# Mutating a nanobody against ribosomal protein uL13

The target is large ribosomal subunit protein uL13 from *Brucella abortus*.

Target sequence: MATFSQKPAEVVKKWVLIDAEGLVVGRLASLVANRLRGKHKATFTPHVDDGDNVIIINADKVVLTGKKYTDKKYYWHTGHPGGIKERTARQILEGRFPERVLEKAIERMIPRGPLGRRQMKNLRVNAGPNHQHEAQQPEVLDVAALNRKNKGNA

Starting nanobody, numbered sequentially along the chain: AVQLQASGGGFVQPGGSLRLSCAASGFRVFYFSTGWFRQAPGKEREFVSAIRALYGETYYADSVKGRFTISRDNSKNTVYLQMNSLRAEDTATYYCAARAGSYANLLRESMYDYWGQGTQVTVSS

Folding the sequences together gives this model.
Amino acid sequence: MATFSQKPAEVVKKWVLIDAEGLVVGRLASLVANRLRGKHKATFTPHVDDGDNVIIINADKVVLTGKKYTDKKYYWHTGHPGGIKERTARQILEGRFPERVLEKAIERMIPRGPLGRRQMKNLRVNAGPNHQHEAQQPEVLDVAALNRKNKGNA
Amino acid sequence: AVQLQASGGGFVQPGGSLRLSCAASGFRVFYFSTGWFRQAPGKEREFVSAIRALYGETYYADSVKGRFTISRDNSKNTVYLQMNSLRAEDTATYYCAARAGSYANLLRESMYDYWGQGTQVTVSS
């Protein structure tokens, strides 16, 4: 018997830190989404919020391959009926909140619903090297060393 | 404001040891890659050693491997360069430099955004 099912009260969430600089958005987003959902754990339980807390720094320095800077589109509501705003990855990265490219990429990989919304609250995406979670002593996860293809080398 | 203060230079005989310090203010050394460079009179500034942000991987110029050790003390917010078995050709002004994050070719001085004042190391009989 290899199947395991955690109860919500038994879940222990780790804190991990990922430096996003130079990493390809899509591949990084997939890895982070799996961490938020707990899919990296042997104790993964689909209906339980058993993923990690994930801190991302330098999210303003992610890369996209090829023409995706201009062709990849992101959408959100404007708060008006029927209002949907569209921006390219380049527009977001050159704007006030460049970290939103990565944040949106991750968000689209998390299933909708109350569990998914809770999992997204465990994600902290920061432009630049600073974050507000030193007290949690997050474990640094070396994503680049684990898979060289995660680097967005030019 | 980000500032770096290099210190610990001096006179030492060949075979002697010195420890250089790069004290940082305005940022945490754990989140910055730190490098040491040196420049002898009439020569171009050259890479000596570096320690990578977060992961702590260390790098050394071939000329100093086995003799120099770079380290980071997060509690003192300081990066050190322990220099052993010093030679006359190690005589130079030593500079520490830093950049945010880990993703860079740390051997290249152009990758560093912040530079400290130099500290003189003189190795002479």

Every structure and outcome here is computed rather than measured, with each mutation judged by comparing predicted interfaces.

## Arginine in place of Tyr103

Is arginine in place of Tyr103 a neutral change for predicted binding? Yes, roughly neutral, and the starting design stays. In CDR3, the tyrosine rests against the target's Glu21, Gly22 and Lys151. The mutant cannot be placed reliably on the target, so the tie is no evidence that arginine replaces those contacts.

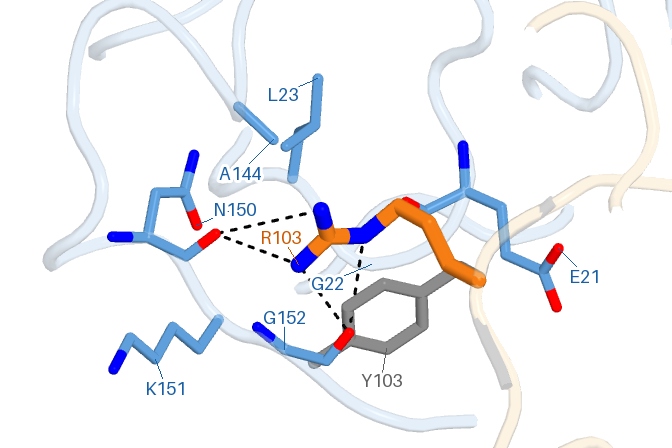
Arginine (orange) in place of Tyr103 (gray), with target residues in blue, including Glu21, Gly22 and Lys151. Throughout, dashed lines are the polar contacts of just the one model drawn; the discussion ignores those that don't recur across predictions.

## Tyrosine in place of Gly101

Is tyrosine in place of Gly101 tolerated without loss of predicted affinity? No, some is lost. This CDR3 glycine grazes the target's Asp19, Glu21 and Asn58. There may be no room for a ring there, though the mutant's position is too uncertain to tell.

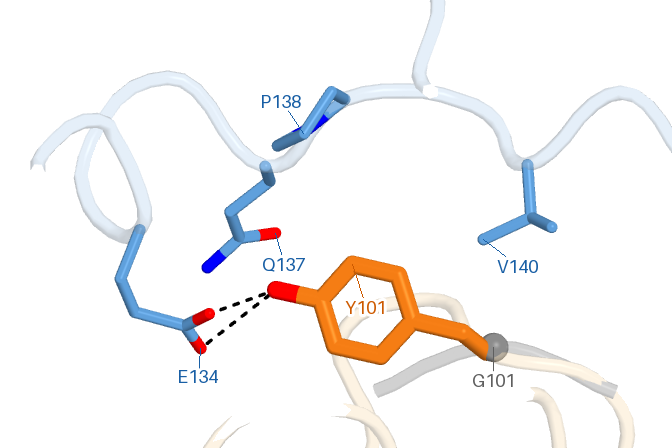
Tyrosine in place of Gly101, with the old binder overlaid on the new pose and target Glu134, Gln137, Pro138 and Val140.

## Leucine in place of Tyr103

Does leucine in place of Tyr103 bring a gain in modelled affinity? No, it brings a reduction. Leucine keeps hydrophobic bulk but gives up the aromatic side chain that lies against the target's Glu21, Gly22 and Lys151. No dependable pose emerges to show what it does instead.

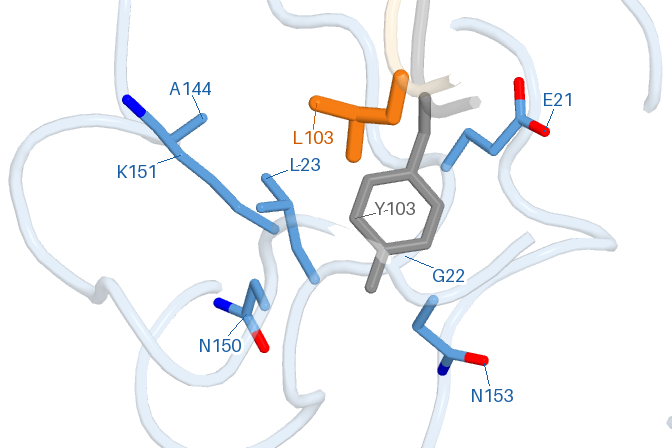
Leucine in place of Tyr103, with target residues including Glu21, Gly22 and Lys151.

## Threonine in place of Tyr103

Is threonine in place of Tyr103 neutral as far as computed binding goes? No, it is detrimental. Short, branched threonine may fail to cover the tyrosine's patch around the target's Glu21 and Gly22, but the modelled complex is too doubtful to confirm that.

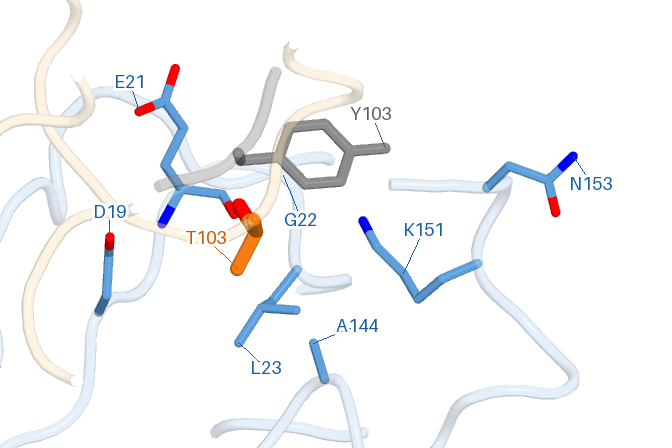
Threonine in place of Tyr103, with target residues including Asp19, Glu21 and Gly22.

## Phenylalanine in place of Arg99

Can the nanobody take phenylalanine in place of Arg99 and keep its predicted affinity? No, it falls. This CDR3 arginine forms a salt bridge with the target's Glu21, despite the positive target Lys61 nearby. An uncharged ring cannot make that bridge, a plausible cost, although the mutant's contacts are unresolved.

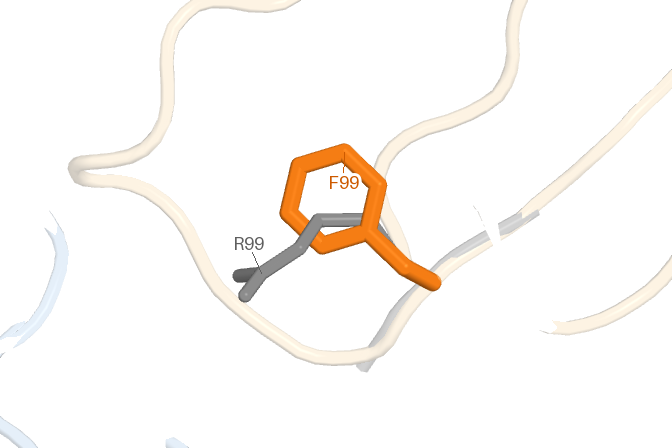
Phenylalanine in place of Arg99, with the old binder overlaid on the new pose and no target residue near enough to draw.

## Leucine in place of Tyr55

Does leucine in place of Tyr55 raise the expected affinity? Yes, it improves, and this mutant becomes the best design so far. Both side chains reach from CDR2 to the target's Val140 and Asp142, so the contacts alone do not explain the gain. Compact, aliphatic leucine may simply fit the valine more comfortably.

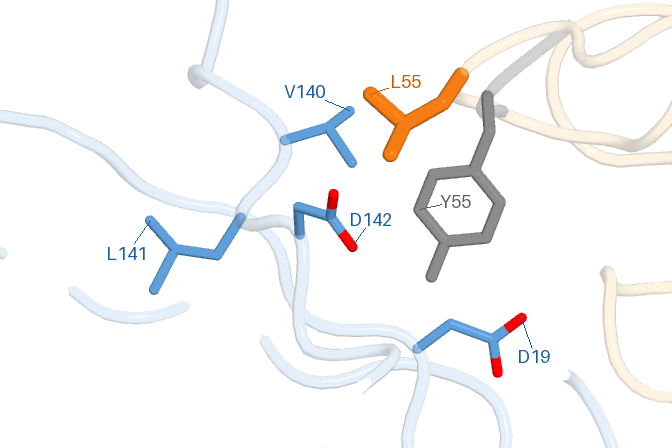
Leucine in place of Tyr55, with target Asp19, Val140, Leu141 and Asp142.

## Methionine in place of Arg99

Is methionine in place of Arg99 neutral for modelled binding? No, it is strongly detrimental. Methionine is long and flexible like arginine, but has no charge to pair with the target's Glu21, and the mutant finds no convincing pose. With phenylalanine also losing ground, the positive charge probably matters.

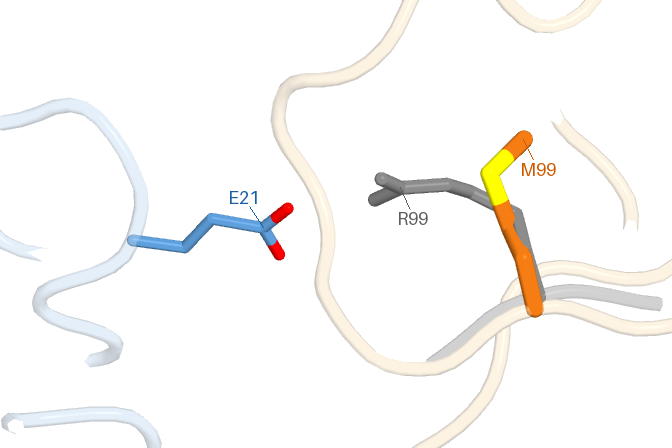
Methionine in place of Arg99, with target Glu21.

## Tyrosine in place of Ala104

Is tyrosine in place of Ala104 tolerated at no cost in computed affinity? No, there is a loss. The CDR3 alanine only brushes the target's Asn153. Tyrosine lies against target Lys149, Asn150 and Asn153, and adds backbone hydrogen bonds with Asn150 and Ala154.

Elsewhere, however, the binder's Tyr31 loses target Ile57, and its Tyr103 loses target Gly22 and Asn150. New contacts at the target's tail may not repay disturbing established ones.

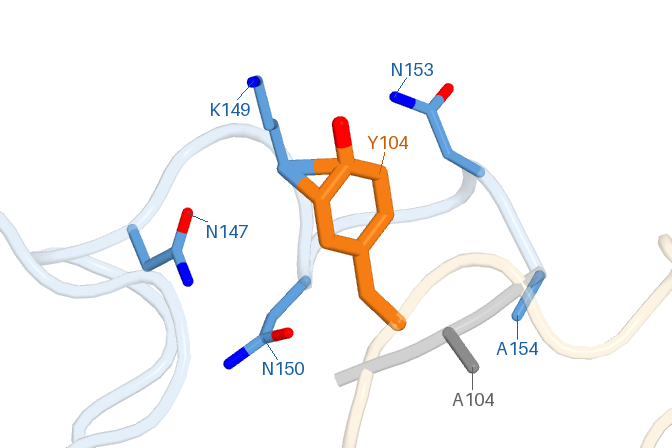
Tyrosine in place of Ala104, with target residues including Lys149, Asn150, Asn153 and Ala154.

## Tyrosine in place of Arg52

Does tyrosine in place of Arg52 increase predicted affinity? No, it reduces it sharply. This CDR2 arginine makes only glancing contact with the target's Asn153, and the mutant has no trustworthy placement. The contacts leave so large a loss unexplained.

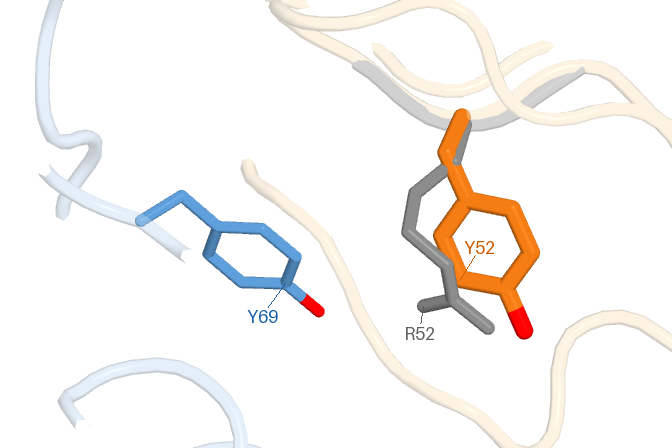
Tyrosine in place of Arg52, with the old binder overlaid on the new pose and target Tyr69.

## Tryptophan in place of Phe30

Is tryptophan in place of Phe30 neutral for expected binding? Yes, about neutral, so phenylalanine stays. Either ring in this CDR1 position sits against the target's Val140. The binder's Arg52 gains target Gly152 and its Leu54 gains target Leu17, while its Tyr103 loses target Gly22 and Asn150. These changes may cancel.

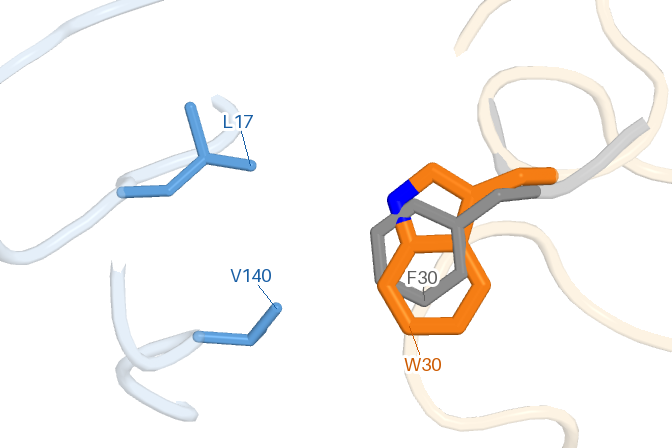
Tryptophan in place of Phe30, with target Leu17 and Val140.

## Lysine in place of Asn105

Is lysine in place of Asn105 tolerated without loss of modelled affinity? Yes, and it even improves, so Lys105 joins Leu55 in the best design so far. Both the old and new CDR3 residues only skim the target's Asn153, but the binder's Leu107 now settles against target Ala154. The benefit may be indirect, arising from how the loop sits.

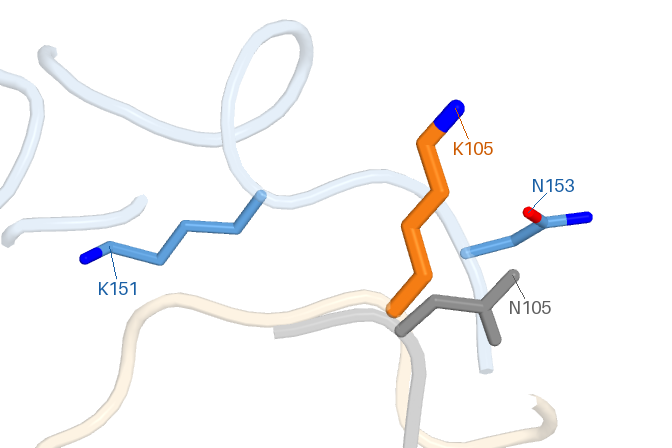
Lysine in place of Asn105, with target Lys151 and Asn153.

## Arginine in place of Leu55

Does arginine in place of Leu55 bring a gain in computed affinity? No, it drops steeply. Leucine touches the target's Val140 and Asp142, and although arginine might pair with that aspartate, no reliable complex appears. Since leucine also beats tyrosine, this spot seems to prefer a modest hydrophobic side chain.

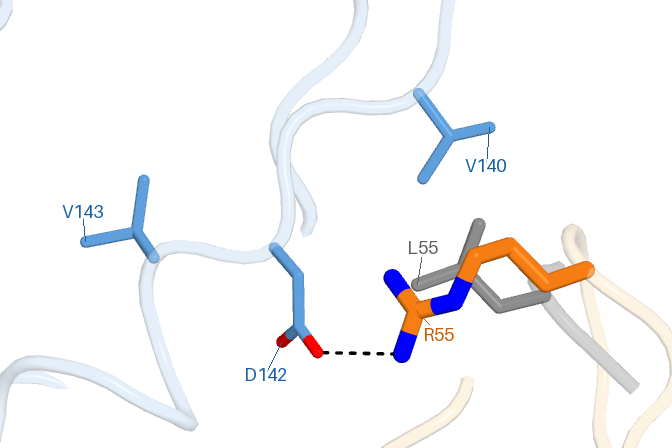
Arginine in place of Leu55, with target Val140, Asp142 and Val143.

## Phenylalanine in place of Leu107

Does phenylalanine in place of Leu107 leave predicted binding unchanged? No, it weakens it. The CDR3 leucine nestles against the target's Ala154, which the ring hardly meets. The nanobody shifts, parting its Phe32 from target Pro129 and its Tyr59 from target Ala154. A poor local fit may therefore be felt across the interface.

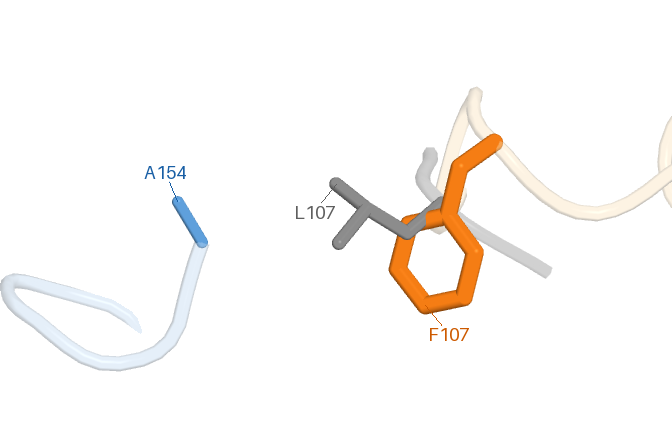
Phenylalanine in place of Leu107, with target Ala154.

## Methionine in place of Phe30

Does expected affinity hold up with methionine in place of Phe30? No, it declines. The ring's packing against the target's Val140 dwindles to a light touch, and new contacts, such as binder Tyr31 with target Leu17, do not compensate. Because tryptophan is tolerated here, a broad aromatic face seems useful.

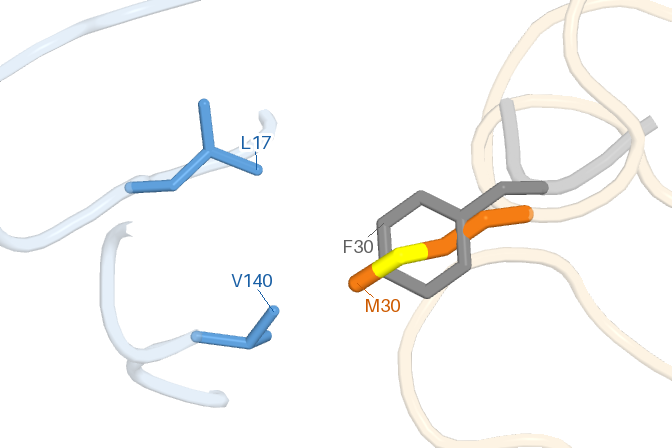
Methionine in place of Phe30, with target Leu17 and Val140.

## Tyrosine in place of Ser102

Does tyrosine in place of Ser102 improve modelled affinity? No, it lowers it greatly. The CDR3 serine holds the target's Asp19 through side-chain and backbone hydrogen bonds. Tyrosine keeps the backbone bond, lies against target Asp19 and Asp142, and hydrogen-bonds to the latter.

Meanwhile, the binder's Tyr31 loses its hydrogen bond to target Glu134, its Phe30 leaves target Val140, and its Tyr103 leaves target Glu21. Making room for the ring probably unsettles these other contacts.

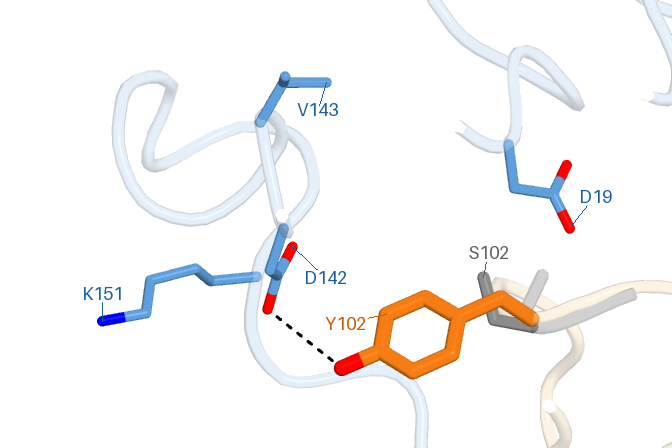
Tyrosine in place of Ser102, with target Asp19, Asp142, Val143 and Lys151.

## Leucine in place of Tyr31

Is leucine in place of Tyr31 a neutral change for computed binding? Yes, essentially, and tyrosine is retained. This CDR1 tyrosine hydrogen-bonds to the target's His131 and Glu134, whereas leucine merely leans on His131. Gains elsewhere may offset the lost bonds, including a salt bridge from binder Glu57 to target Arg148.

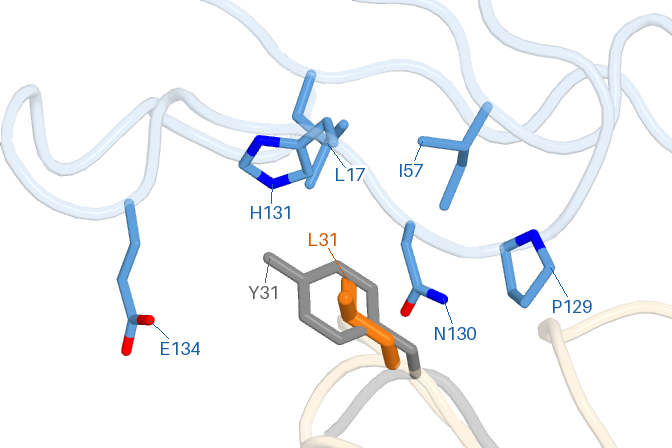
Leucine in place of Tyr31, with target residues including Ile57, His131 and Glu134.

## Asparagine in place of Tyr103

Can the nanobody accept asparagine in place of Tyr103 without losing predicted affinity? Yes, it even gains, and Asn103 is carried into the best design so far. Tyrosine here rests on the target's Glu21, Gly22 and Asn150. Asparagine hydrogen-bonds to the backbone of target Asp19 and Glu21, bonds to Glu21 through its own backbone, and fits against Glu21 and Ala144.

An amide can both donate and accept hydrogen bonds, which likely suits this target loop. Binder Glu57 also gains a salt bridge to target Arg148, while binder Phe30 loses target Val140, so the effect may not be wholly local.

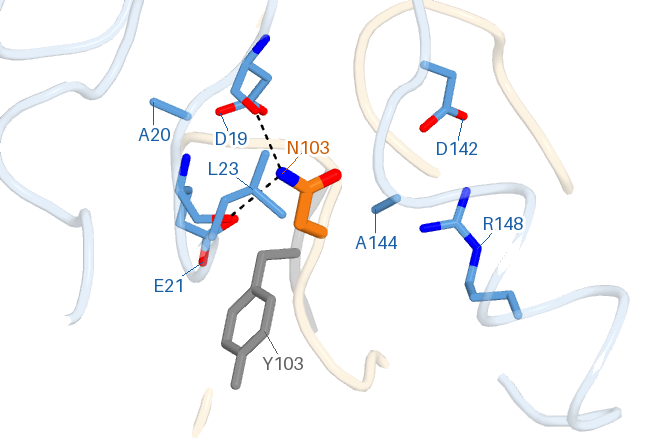
Asparagine in place of Tyr103, with target residues including Asp19, Glu21, Ala144 and Arg148.

## Arginine in place of Asn103

Does arginine in place of Asn103 add to the expected affinity? No, it takes some away. Arginine still bonds to the backbone of target Asp19 and touches Glu21 and Ala144, but the hydrogen bonds to Glu21 disappear, as does the bridge from binder Glu57 to target Arg148. Hydrogen-bond geometry seems to count for more here than opposite charge.

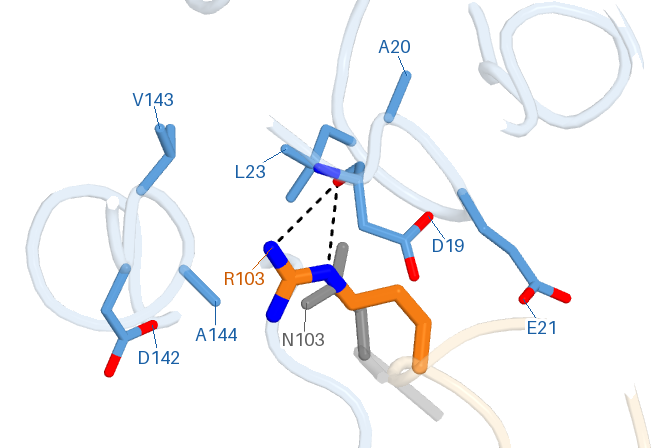
Arginine in place of Asn103, with target residues including Asp19, Glu21 and Ala144.

## Threonine in place of Leu54

Is threonine in place of Leu54 neutral as far as modelled binding goes? No, it is highly detrimental. This CDR2 leucine covers the target's Val140. Shorter, more polar threonine would plausibly shield that hydrophobic surface less well, though the mutant's pose is too uncertain to show it.

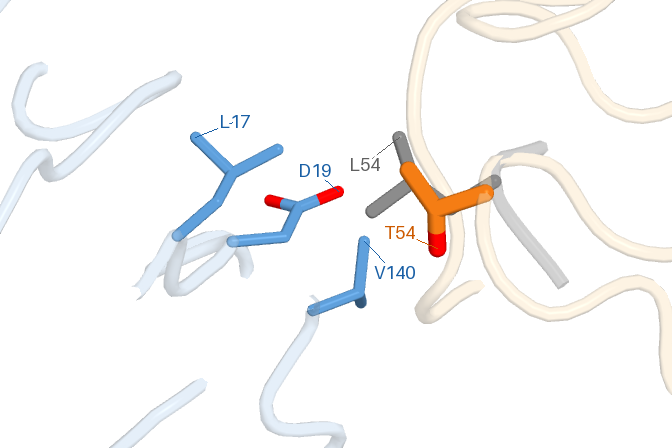
Threonine in place of Leu54, with target Leu17, Asp19 and Val140.

## The resulting design

The best design overall has leucine in place of Tyr55, asparagine in place of Tyr103 and lysine in place of Asn105. It is predicted to bind far better than the starting nanobody, with moderate confidence in the modelled interface.

Final sequence: AVQLQASGGGFVQPGGSLRLSCAASGFRVFYFSTGWFRQAPGKEREFVSAIRALLGETYYADSVKGRFTISRDNSKNTVYLQMNSLRAEDTATYYCAARAGSNAKLLRESMYDYWGQGTQVTVSS

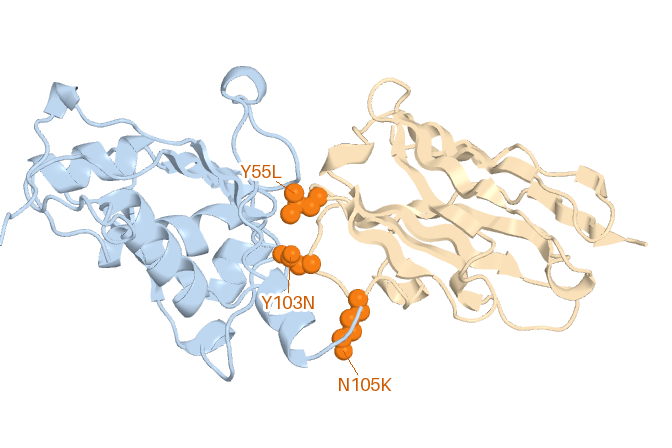
The whole final complex, with the target pale blue, the binder pale orange and the side chains that differ from the start as orange spheres.

## What does this target want from a binder?

At the target's acidic Asp19 and Glu21, the predictions favor well-fitted polar partners in CDR3: a positive Arg99 for the salt bridge, a small Ser102 for hydrogen bonds to Asp19, and Asn103 for the loop's backbone. They also favor Lys105, perhaps indirectly, and Leu107 against target Ala154.

At the target's Val140, they favor the binder's aliphatic Leu54 and Leu55. An aromatic residue is preferred over methionine at binder position 30, although its Val140 contact is absent from the final model.

In that model, the binder's Arg28 and Tyr31 engage target Glu134, its Phe32 and Ala100 meet target Pro129, and its Arg52 and Glu57 meet target Arg148. Of these binder residues, Tyr31 can give way to leucine, Arg52 fares badly as tyrosine, and the rest are untested.

The predictions argue against tyrosine's bulk at binder positions 101, 102 and 104, phenylalanine at 107, removing the charge at 99, and polar or charged replacements for the CDR2 leucines. They favor side chains that fit their own spot while leaving most of the interface in place.